Mutating a minibinder against a MarR family regulator

An asparagine in a short loop stands out in this binding site, amid helices rich in lysine and arginine. It belongs to the target, a MarR family winged helix-turn-helix transcriptional regulator from Flavobacteriaceae.

Target sequence: MDFVTPTKTVLYTIEKTIKEYRKFAQINISKKVSNITIDQALVLLLINENPDSNQKELAHLIFKDYASMTRIIELLVKRGYLERTTNVTDRRRHNLILTKKGKHTIEVITPIIESNRKEALAGLLEKQIAELHNTLHMIINNCTKPAQ

The starting design is a minibinder of 94 residues: GSEELEKEVEKAIKDENVSMDEGVALAKKYIESEPDGKKYLKEVEEIAKIAKELKKLPKKGEKAEELSDQLFDLAEEFEEPAVVGNLLMKLASN

Modelled complex:
């Protein structure tokens, strides 16, 4: 039975891909919005797109625990991207709204994110991207099988 | 104060001509001006050491890639203030 070194496995390549994409995306976002991280930018987008979600559900979407998500939200409030509402209209949701600065930031970031995705996937056919997506889902399913 | 320094850091992120030494000095100055910022000086100095070592290496190579990864991992942990981490990541990417 042959042992392949960890750095030569497809799983290592997948991890490296995400690390490199995050570096690339962070740099490009920071050129336009300098006081935000990629995770903070993602949280702003998620809050804007998910007004009915609670904080725990949002944290799950970006692979964060509740404490990490709370810290990110506190930083975004401190810096003026978000503000907390008084529970006058809906008490079951995250009770956050985007400020004028937050809305403007989303308008600036969105085209950068779209450009980052195009650039990172450049040279791949739509068929290749779809096959990659399906392959990654198969790997996820193998790792999360109910009988584990 | 720190408002003017934050604008200096933001300008430095966009400026392709900022040297590593200039950027690190600016990051330290900004961190020292922030409430509770002094606790991050050690991390900034560690990043600066890695960045200086990286500049001595050829752009390609296993050691350069390893140091670049270490540098970005450390800089990515700067969620507060994000502007310092972004400056250090930009300097490392040059």
């Amino acid at each position: 039975m042959d042992f392949v070194t960890p750095t030569k496995t497809v799983l290592y390549t997948i991890e490296k891909t995400i690390k490199e994409y995050r570096k690339f995306a962070q740099i490009n976002i920071s050129k336009k919005v300098s006081n935000i991280t990629i995770d903070q930018a993602l949280v702003l987008l998620l809050i804007n797109e998910n007004p009915d979600s609670n904080q725990k559900e949002l944290a799950h979407l970006i692979f964060k625990d509740y404490a990490s998500m709370t810290r990110i939200i506190e930083l975004l409030v401190k810096r003026g991207y978000l503000e907390r509402t008084t529970n006058v209209t809906d008490r079951r949701r995250h009770n956050l709204i985007l400020t004028k600065k937050g809305k403007h930031t989303i308008e600036v970031i969105t085209p950068i994110i779209e450009s980052n995705r195009k650039e990172a996937l450049a040279g791949l056919l739509e068929k290749q991207i779809a096959e990659l997506h399906n392959t990654l889902h198969m790997i996820i399913n193998n790792c999360t099988k109910p009988a584990q | 104060g720190s408002e003017e320094l934050e604008k200096e850091v933001e300008k430095a992120i966009k400026d392709e001509n900022v040297s590593m030494d200039e950027g690190v000095a600016l990051a330290k100055k900004y961190i020292e001006s922030e409430p509770d910022g002094k606790k991050y000086l050690k991390e900034v100095e560690e990043i600066a050491k890695i960045a200086k070592e990286l500049k001595k290496l050829p752009k390609k190579g296993e050691k350069a890639e390893e140091l670049s990864d270490q540098l970005f991992d450390l800089a990515e942990e700067f969620e507060e203030p994000a502007v310092v981490g972004n400056l250090l990541m930009k300097l490392a990417s040059n």

Every structure here is computed, and every effect on binding is estimated from those models rather than measured. Each candidate makes one mutation in the running best, which at first is the starting design.

Binder S93, in helix 5, only grazes target I27. Is the S93P variant predicted to be the better binder here?

Prediction: No, it is comparable. The proline makes no lasting contact with the target. Proline usually disrupts a helix, but so near the end of the chain there is probably little to disturb. The running best keeps serine.

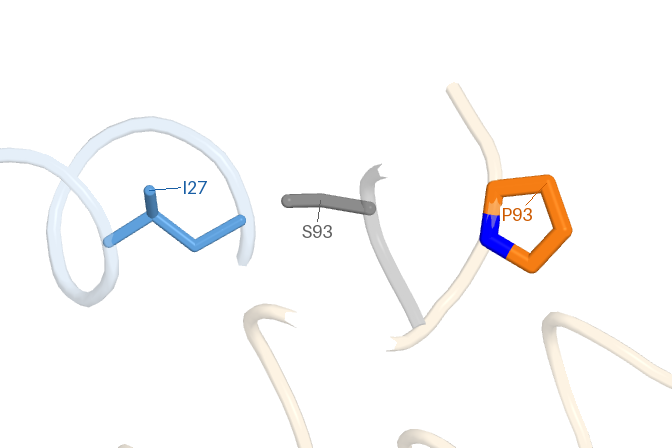
S93P beside target I27, with the old side chain in gray, the new one in orange and the target in blue. Each close-up shows one of several predicted models, with close polar atoms joined by dashes; the description keeps to bonds found in a majority of the models.

Binder A82, in helix 5, rests against target N35 and I36, with a backbone hydrogen bond to N35. Does A82Q leave the binder's affinity intact?

Prediction: No, the expected affinity drops, and alanine stays. The variant cannot be placed reliably on the target, so its contacts are unknown. Glutamine may be too large for a position this close to the target loop.

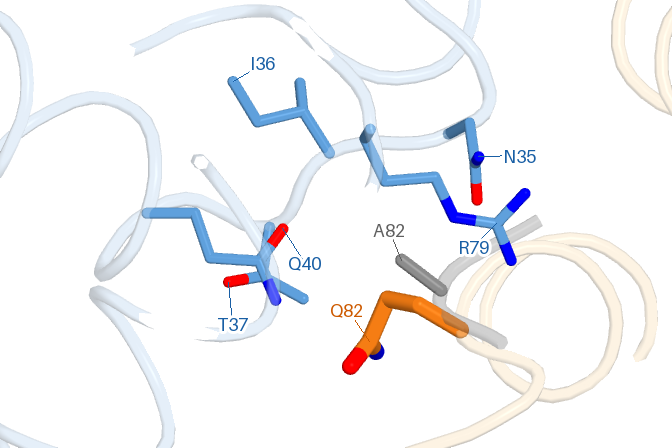
A82Q with target N35, I36, T37, Q40 and R79.

Binder E80, in the loop before helix 5, lies against target L75 and forms salt bridges with target K78 and R79. Would E80K hurt how this binder sticks to the target?

Prediction: Yes, it is predicted to hurt badly. No dependable binding arrangement emerges, and the mutation is dropped. A positive side chain facing lysine and arginine would presumably turn attraction into repulsion.

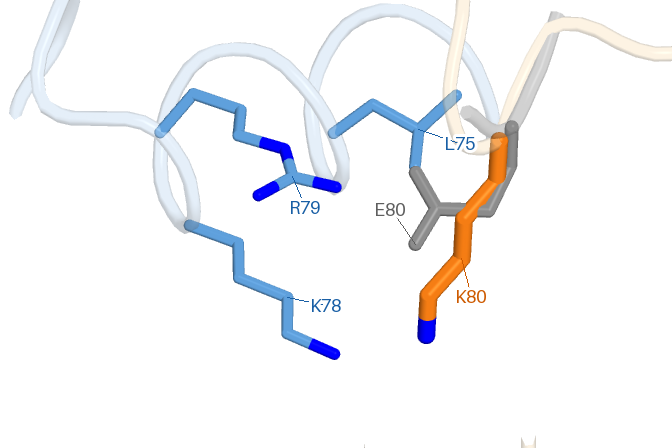
E80K with target L75, K78 and R79.

E80L puts a hydrophobic side chain in place of the same glutamate, beside target L75, K78 and R79. Would it likely compromise the binder's hold?

Prediction: Yes, probably severely, so glutamate remains. The modelled complex is uncertain. Leucine might suit target L75, but it cannot form salt bridges, which seem to matter more.

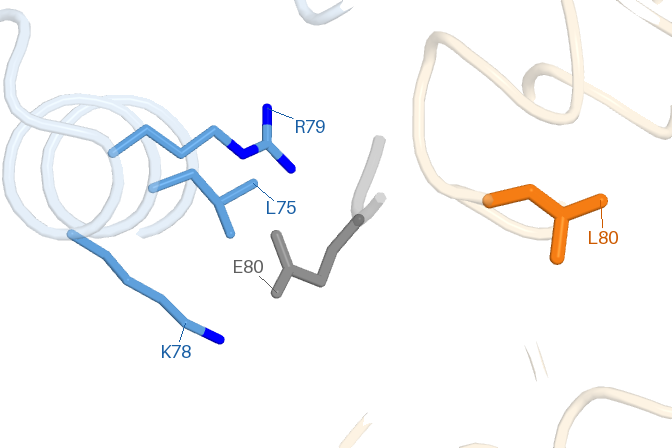
E80L laid onto the earlier design's pose, with target L75, K78 and R79.

Binder E10, in helix 1, touches target S34 and hydrogen bonds to it. Is the E10Q variant predicted to bind better?

Prediction: No, about the same. Glutamine keeps both the contact and the hydrogen bond, suggesting that this neutral serine has no need of a charged partner. The running best is unchanged.

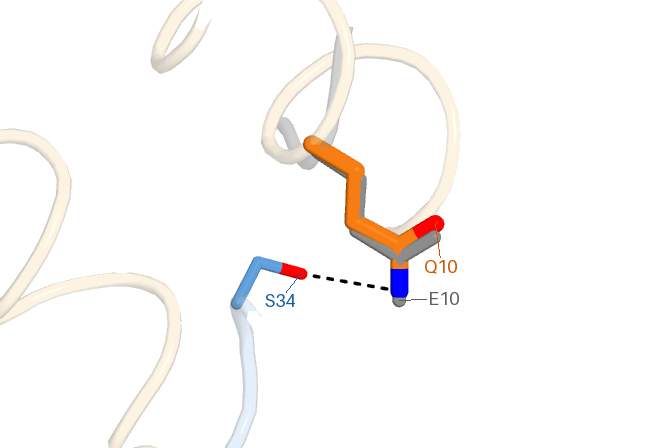
E10Q beside target S34.

Binder I13, also in helix 1, leans on target S34. Does I13L leave affinity intact?

Prediction: The computed affinity actually increases. Leucine touches target S30 as well as S34. Elsewhere, binder D69 now meets target K19, binder E79 meets target L75, and binder K90 meets target K31. Binder E6 loses its hydrogen bond to target N35, and binder E10 stops resting against target S34. Leucine branches farther from the backbone than isoleucine, which may let the surfaces settle together differently. I13L joins the running best.

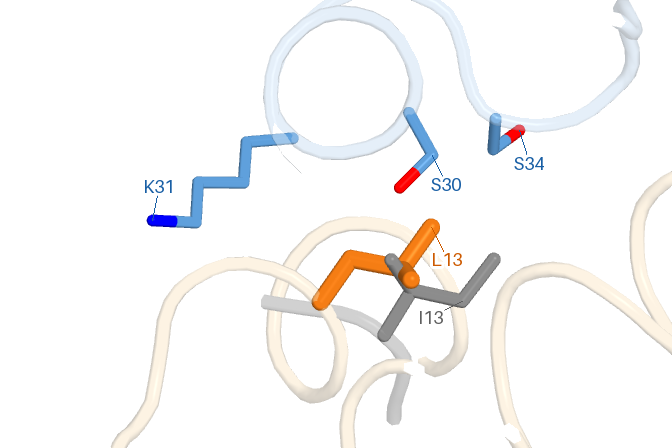
I13L with target S30, K31 and S34.

In this new background, binder E80 still touches target L75 and pairs with target K78 and R79. Would E80Y hurt binding?

Prediction: Yes, it should hurt a great deal, and it is set aside. The model finds no convincing placement for the binder. Tyrosine probably fails to replace the negative charge, and its ring may also be hard to accommodate.

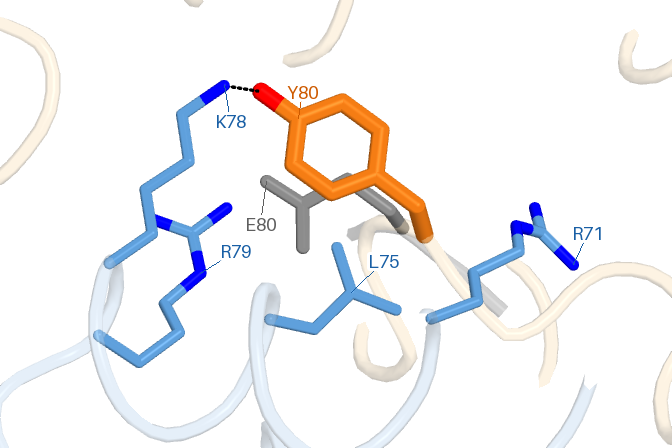
E80Y with target R71, L75, K78 and R79.

S93I puts a larger, hydrophobic side chain where the binder's serine just brushes target I27. Would it likely compromise the binder's hold?

Prediction: Yes, the hold likely weakens. Isoleucine does settle against target I27, but binder K90 loses its contact with target K31. That trade may be unfavorable, though the contacts alone do not establish the cause. Serine stays.

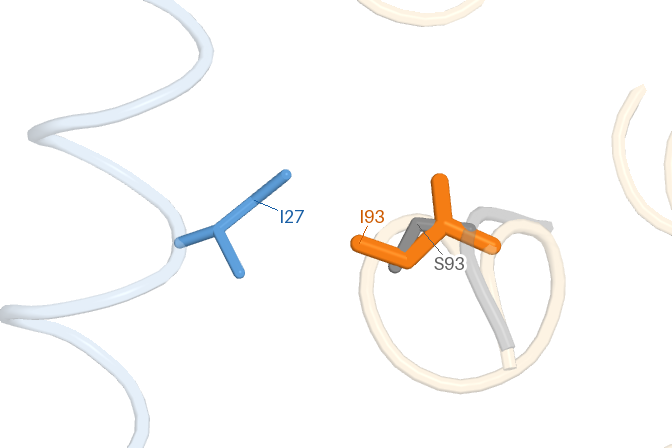
S93I beside target I27.

Binder N86, in helix 5, sits against target S30 and hydrogen bonds to target Q26 and the backbone of target S34 and I36. Is the N86L variant predicted to be the better binder?

Prediction: No, it is far worse, with no trustworthy model of the complex. Leucine is about the size of asparagine, but its side chain cannot form hydrogen bonds, so it would likely leave polar groups on the target without partners. Asparagine is retained.

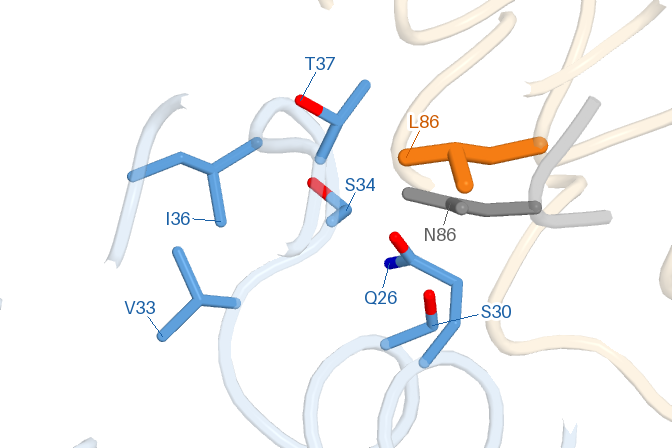
N86L with target Q26, S30, S34, I36 and their neighbors.

Binder V9, in helix 1, makes only glancing contact with target S34. Does V9I leave affinity intact?

Prediction: No, the modelled affinity drops, and valine stays. Isoleucine has no consistent target contact. Binder E6 and E10 gain hydrogen bonds to target N35 and S34, respectively, but the contacts that I13L brought with target S30, L75 and K31 disappear. The added bulk may shift how the binder sits.

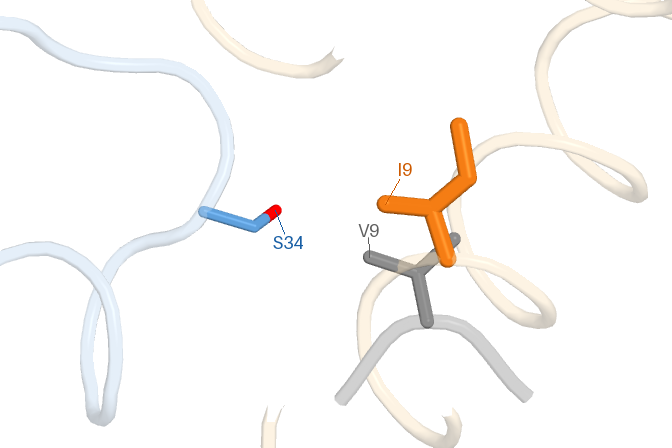
V9I beside target S34.

N86S shortens the binder asparagine that bonds to target Q26 and the target loop's backbone, while keeping it polar. Would this hurt how the binder sticks?

Prediction: Yes, a large loss is predicted, and the candidate is discarded. Its position on the target is unresolved. Together with N86L, this suggests that neither size nor polarity is enough alone: the site seems to need the reach and hydrogen bonding of asparagine's amide.

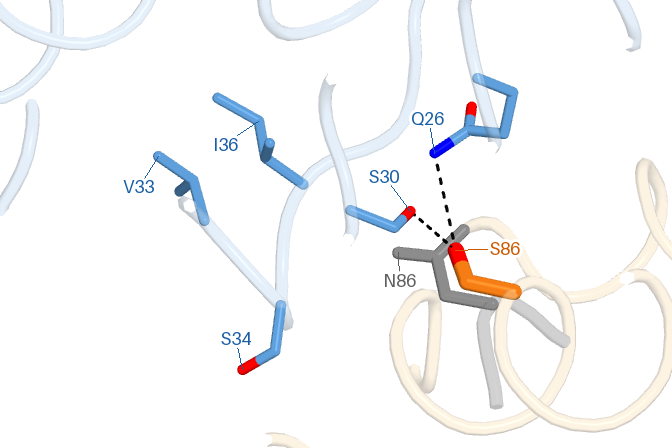
N86S with target Q26, S30, V33, S34 and I36.

Binder E76, in helix 4, forms a salt bridge with target R22 but also lies near the negatively charged target D39. Would E76R likely compromise the hold?

Prediction: Yes, probably by a wide margin, and no reliable complex emerges. Arginine could in principle pair with target D39, but losing the salt bridge and repelling target R22 apparently cost more. Glutamate stays.

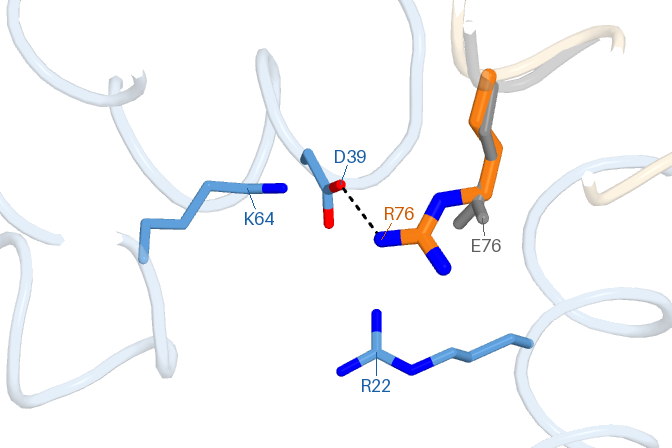
E76R with target R22, D39 and K64.

A82H places a ring where the binder's alanine nestles against target N35 and I36. Is this variant predicted to bind better?

Prediction: No, much worse, so it is not carried forward. Its binding geometry is uncertain. As with glutamine, crowding is a plausible cause, and a rigid ring would have fewer ways to escape it.

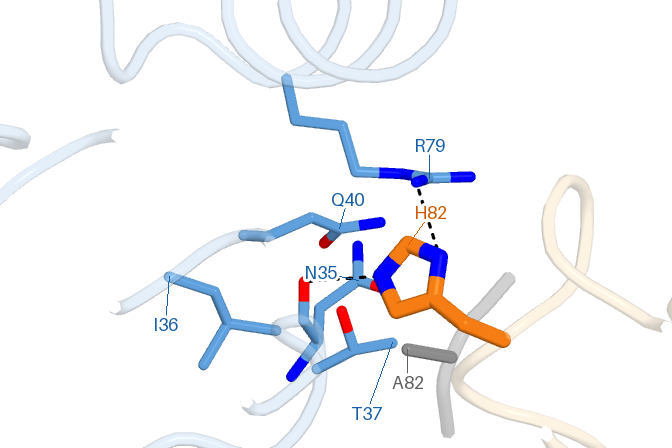
A82H with target N35, I36, T37, Q40 and R79.

E80Q keeps the shape of the binder glutamate that touches target L75, but removes the charge that pairs with target K78 and R79. Does it leave affinity intact?

Prediction: No, the expected affinity falls. Glutamine still touches target L75, but the salt bridges vanish, as do the contacts of binder L13 with target S30 and binder K90 with target K31. The loss is milder than with lysine, leucine or tyrosine, suggesting that a similar shape preserves the fit while the charge adds attraction. The running best stands.

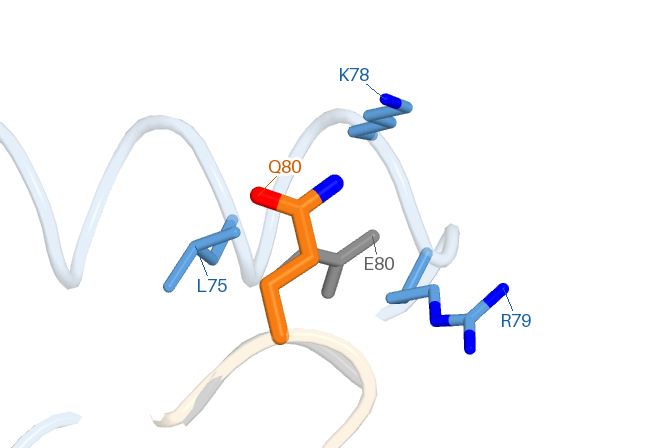
E80Q with target L75, K78 and R79.

Binder K90, in helix 5, lies against another lysine, target K31. Would K90V hurt binding?

Prediction: No, it should actually help. Valine keeps the contact with target K31, while binder N86 gains a hydrogen bond to target S30 and binder S93 settles against target I27. Removing a positive charge beside the target's lysine may let helix 5 sit more snugly. K90V joins I13L in the running best.

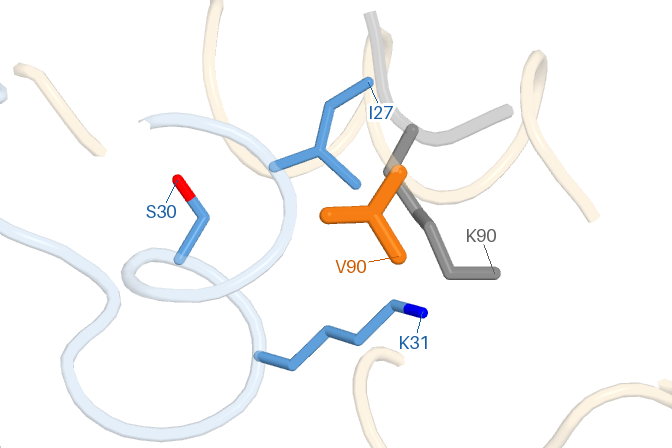
K90V with target I27, S30 and K31.

Binder E80 now rests against target L75 and K78, with salt bridges to target K78 and R79. Would shortening it with E80D likely compromise the hold?

Prediction: Unlikely; the hold would probably tighten. Aspartate keeps the salt bridges and the contact with target L75, and binder V83 gains a hydrogen bond from its backbone to that of target S34. The shorter acid may draw the start of helix 5 closer to the target loop. E80D is kept.

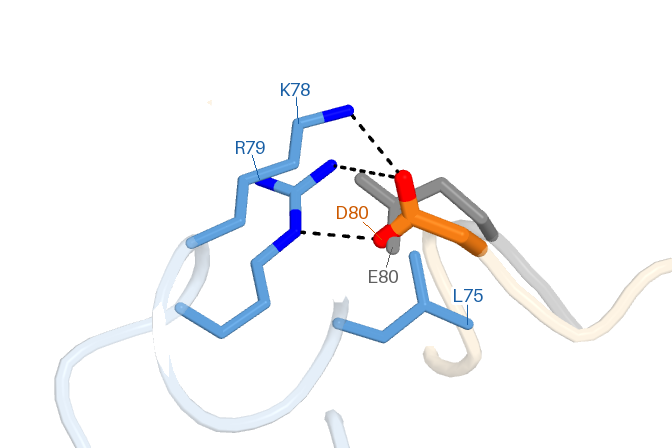
E80D with target L75, K78 and R79.

The best design overall carries I13L, E80D and K90V. Its interface is modelled with confidence, and it is predicted to bind far better than the starting design.

Final sequence: GSEELEKEVEKALKDENVSMDEGVALAKKYIESEPDGKKYLKEVEEIAKIAKELKKLPKKGEKAEELSDQLFDLAEEFEDPAVVGNLLMVLASN

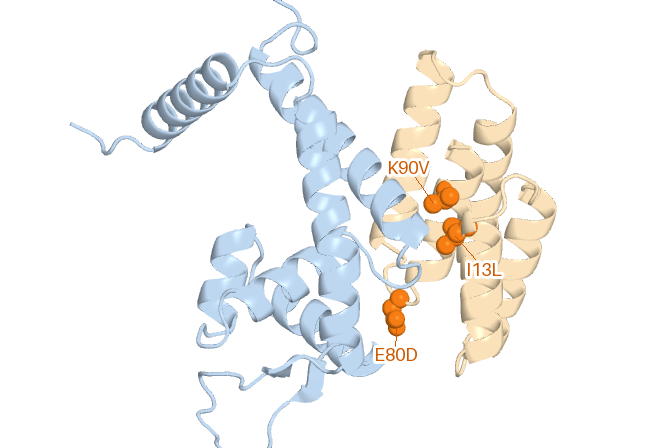
The final complex, with the target in pale blue, the binder in pale orange and the side chains changed by I13L, E80D and K90V as orange spheres.

What does this target want from a binder? The predictions favor acidic side chains facing its lysines and arginines. Binder position 80 does best with a negative charge beside target K78 and R79, with aspartate ahead of glutamate, and position 76 strongly favors glutamate over arginine opposite target R22. Binder E34, E65, D69, D73 and E79 also form salt bridges in the final model, and binder F72 lies along the target helix bearing K19 and K23, though none of these positions is tested.

Around the target loop, the predictions favor a close fit and hydrogen bonds to the backbone: a small alanine at binder position 82, asparagine at 86, and leucine over isoleucine at 13. Beside target K31, they prefer valine to lysine at binder position 90.

They argue against neutralizing or reversing the binder's charge at 80, reversing it at 76, enlarging 82 or giving up the amide at 86. Extra hydrophobic bulk at the edges also calls for caution, since isoleucine at binder position 9 or 93 lowers the predicted affinity.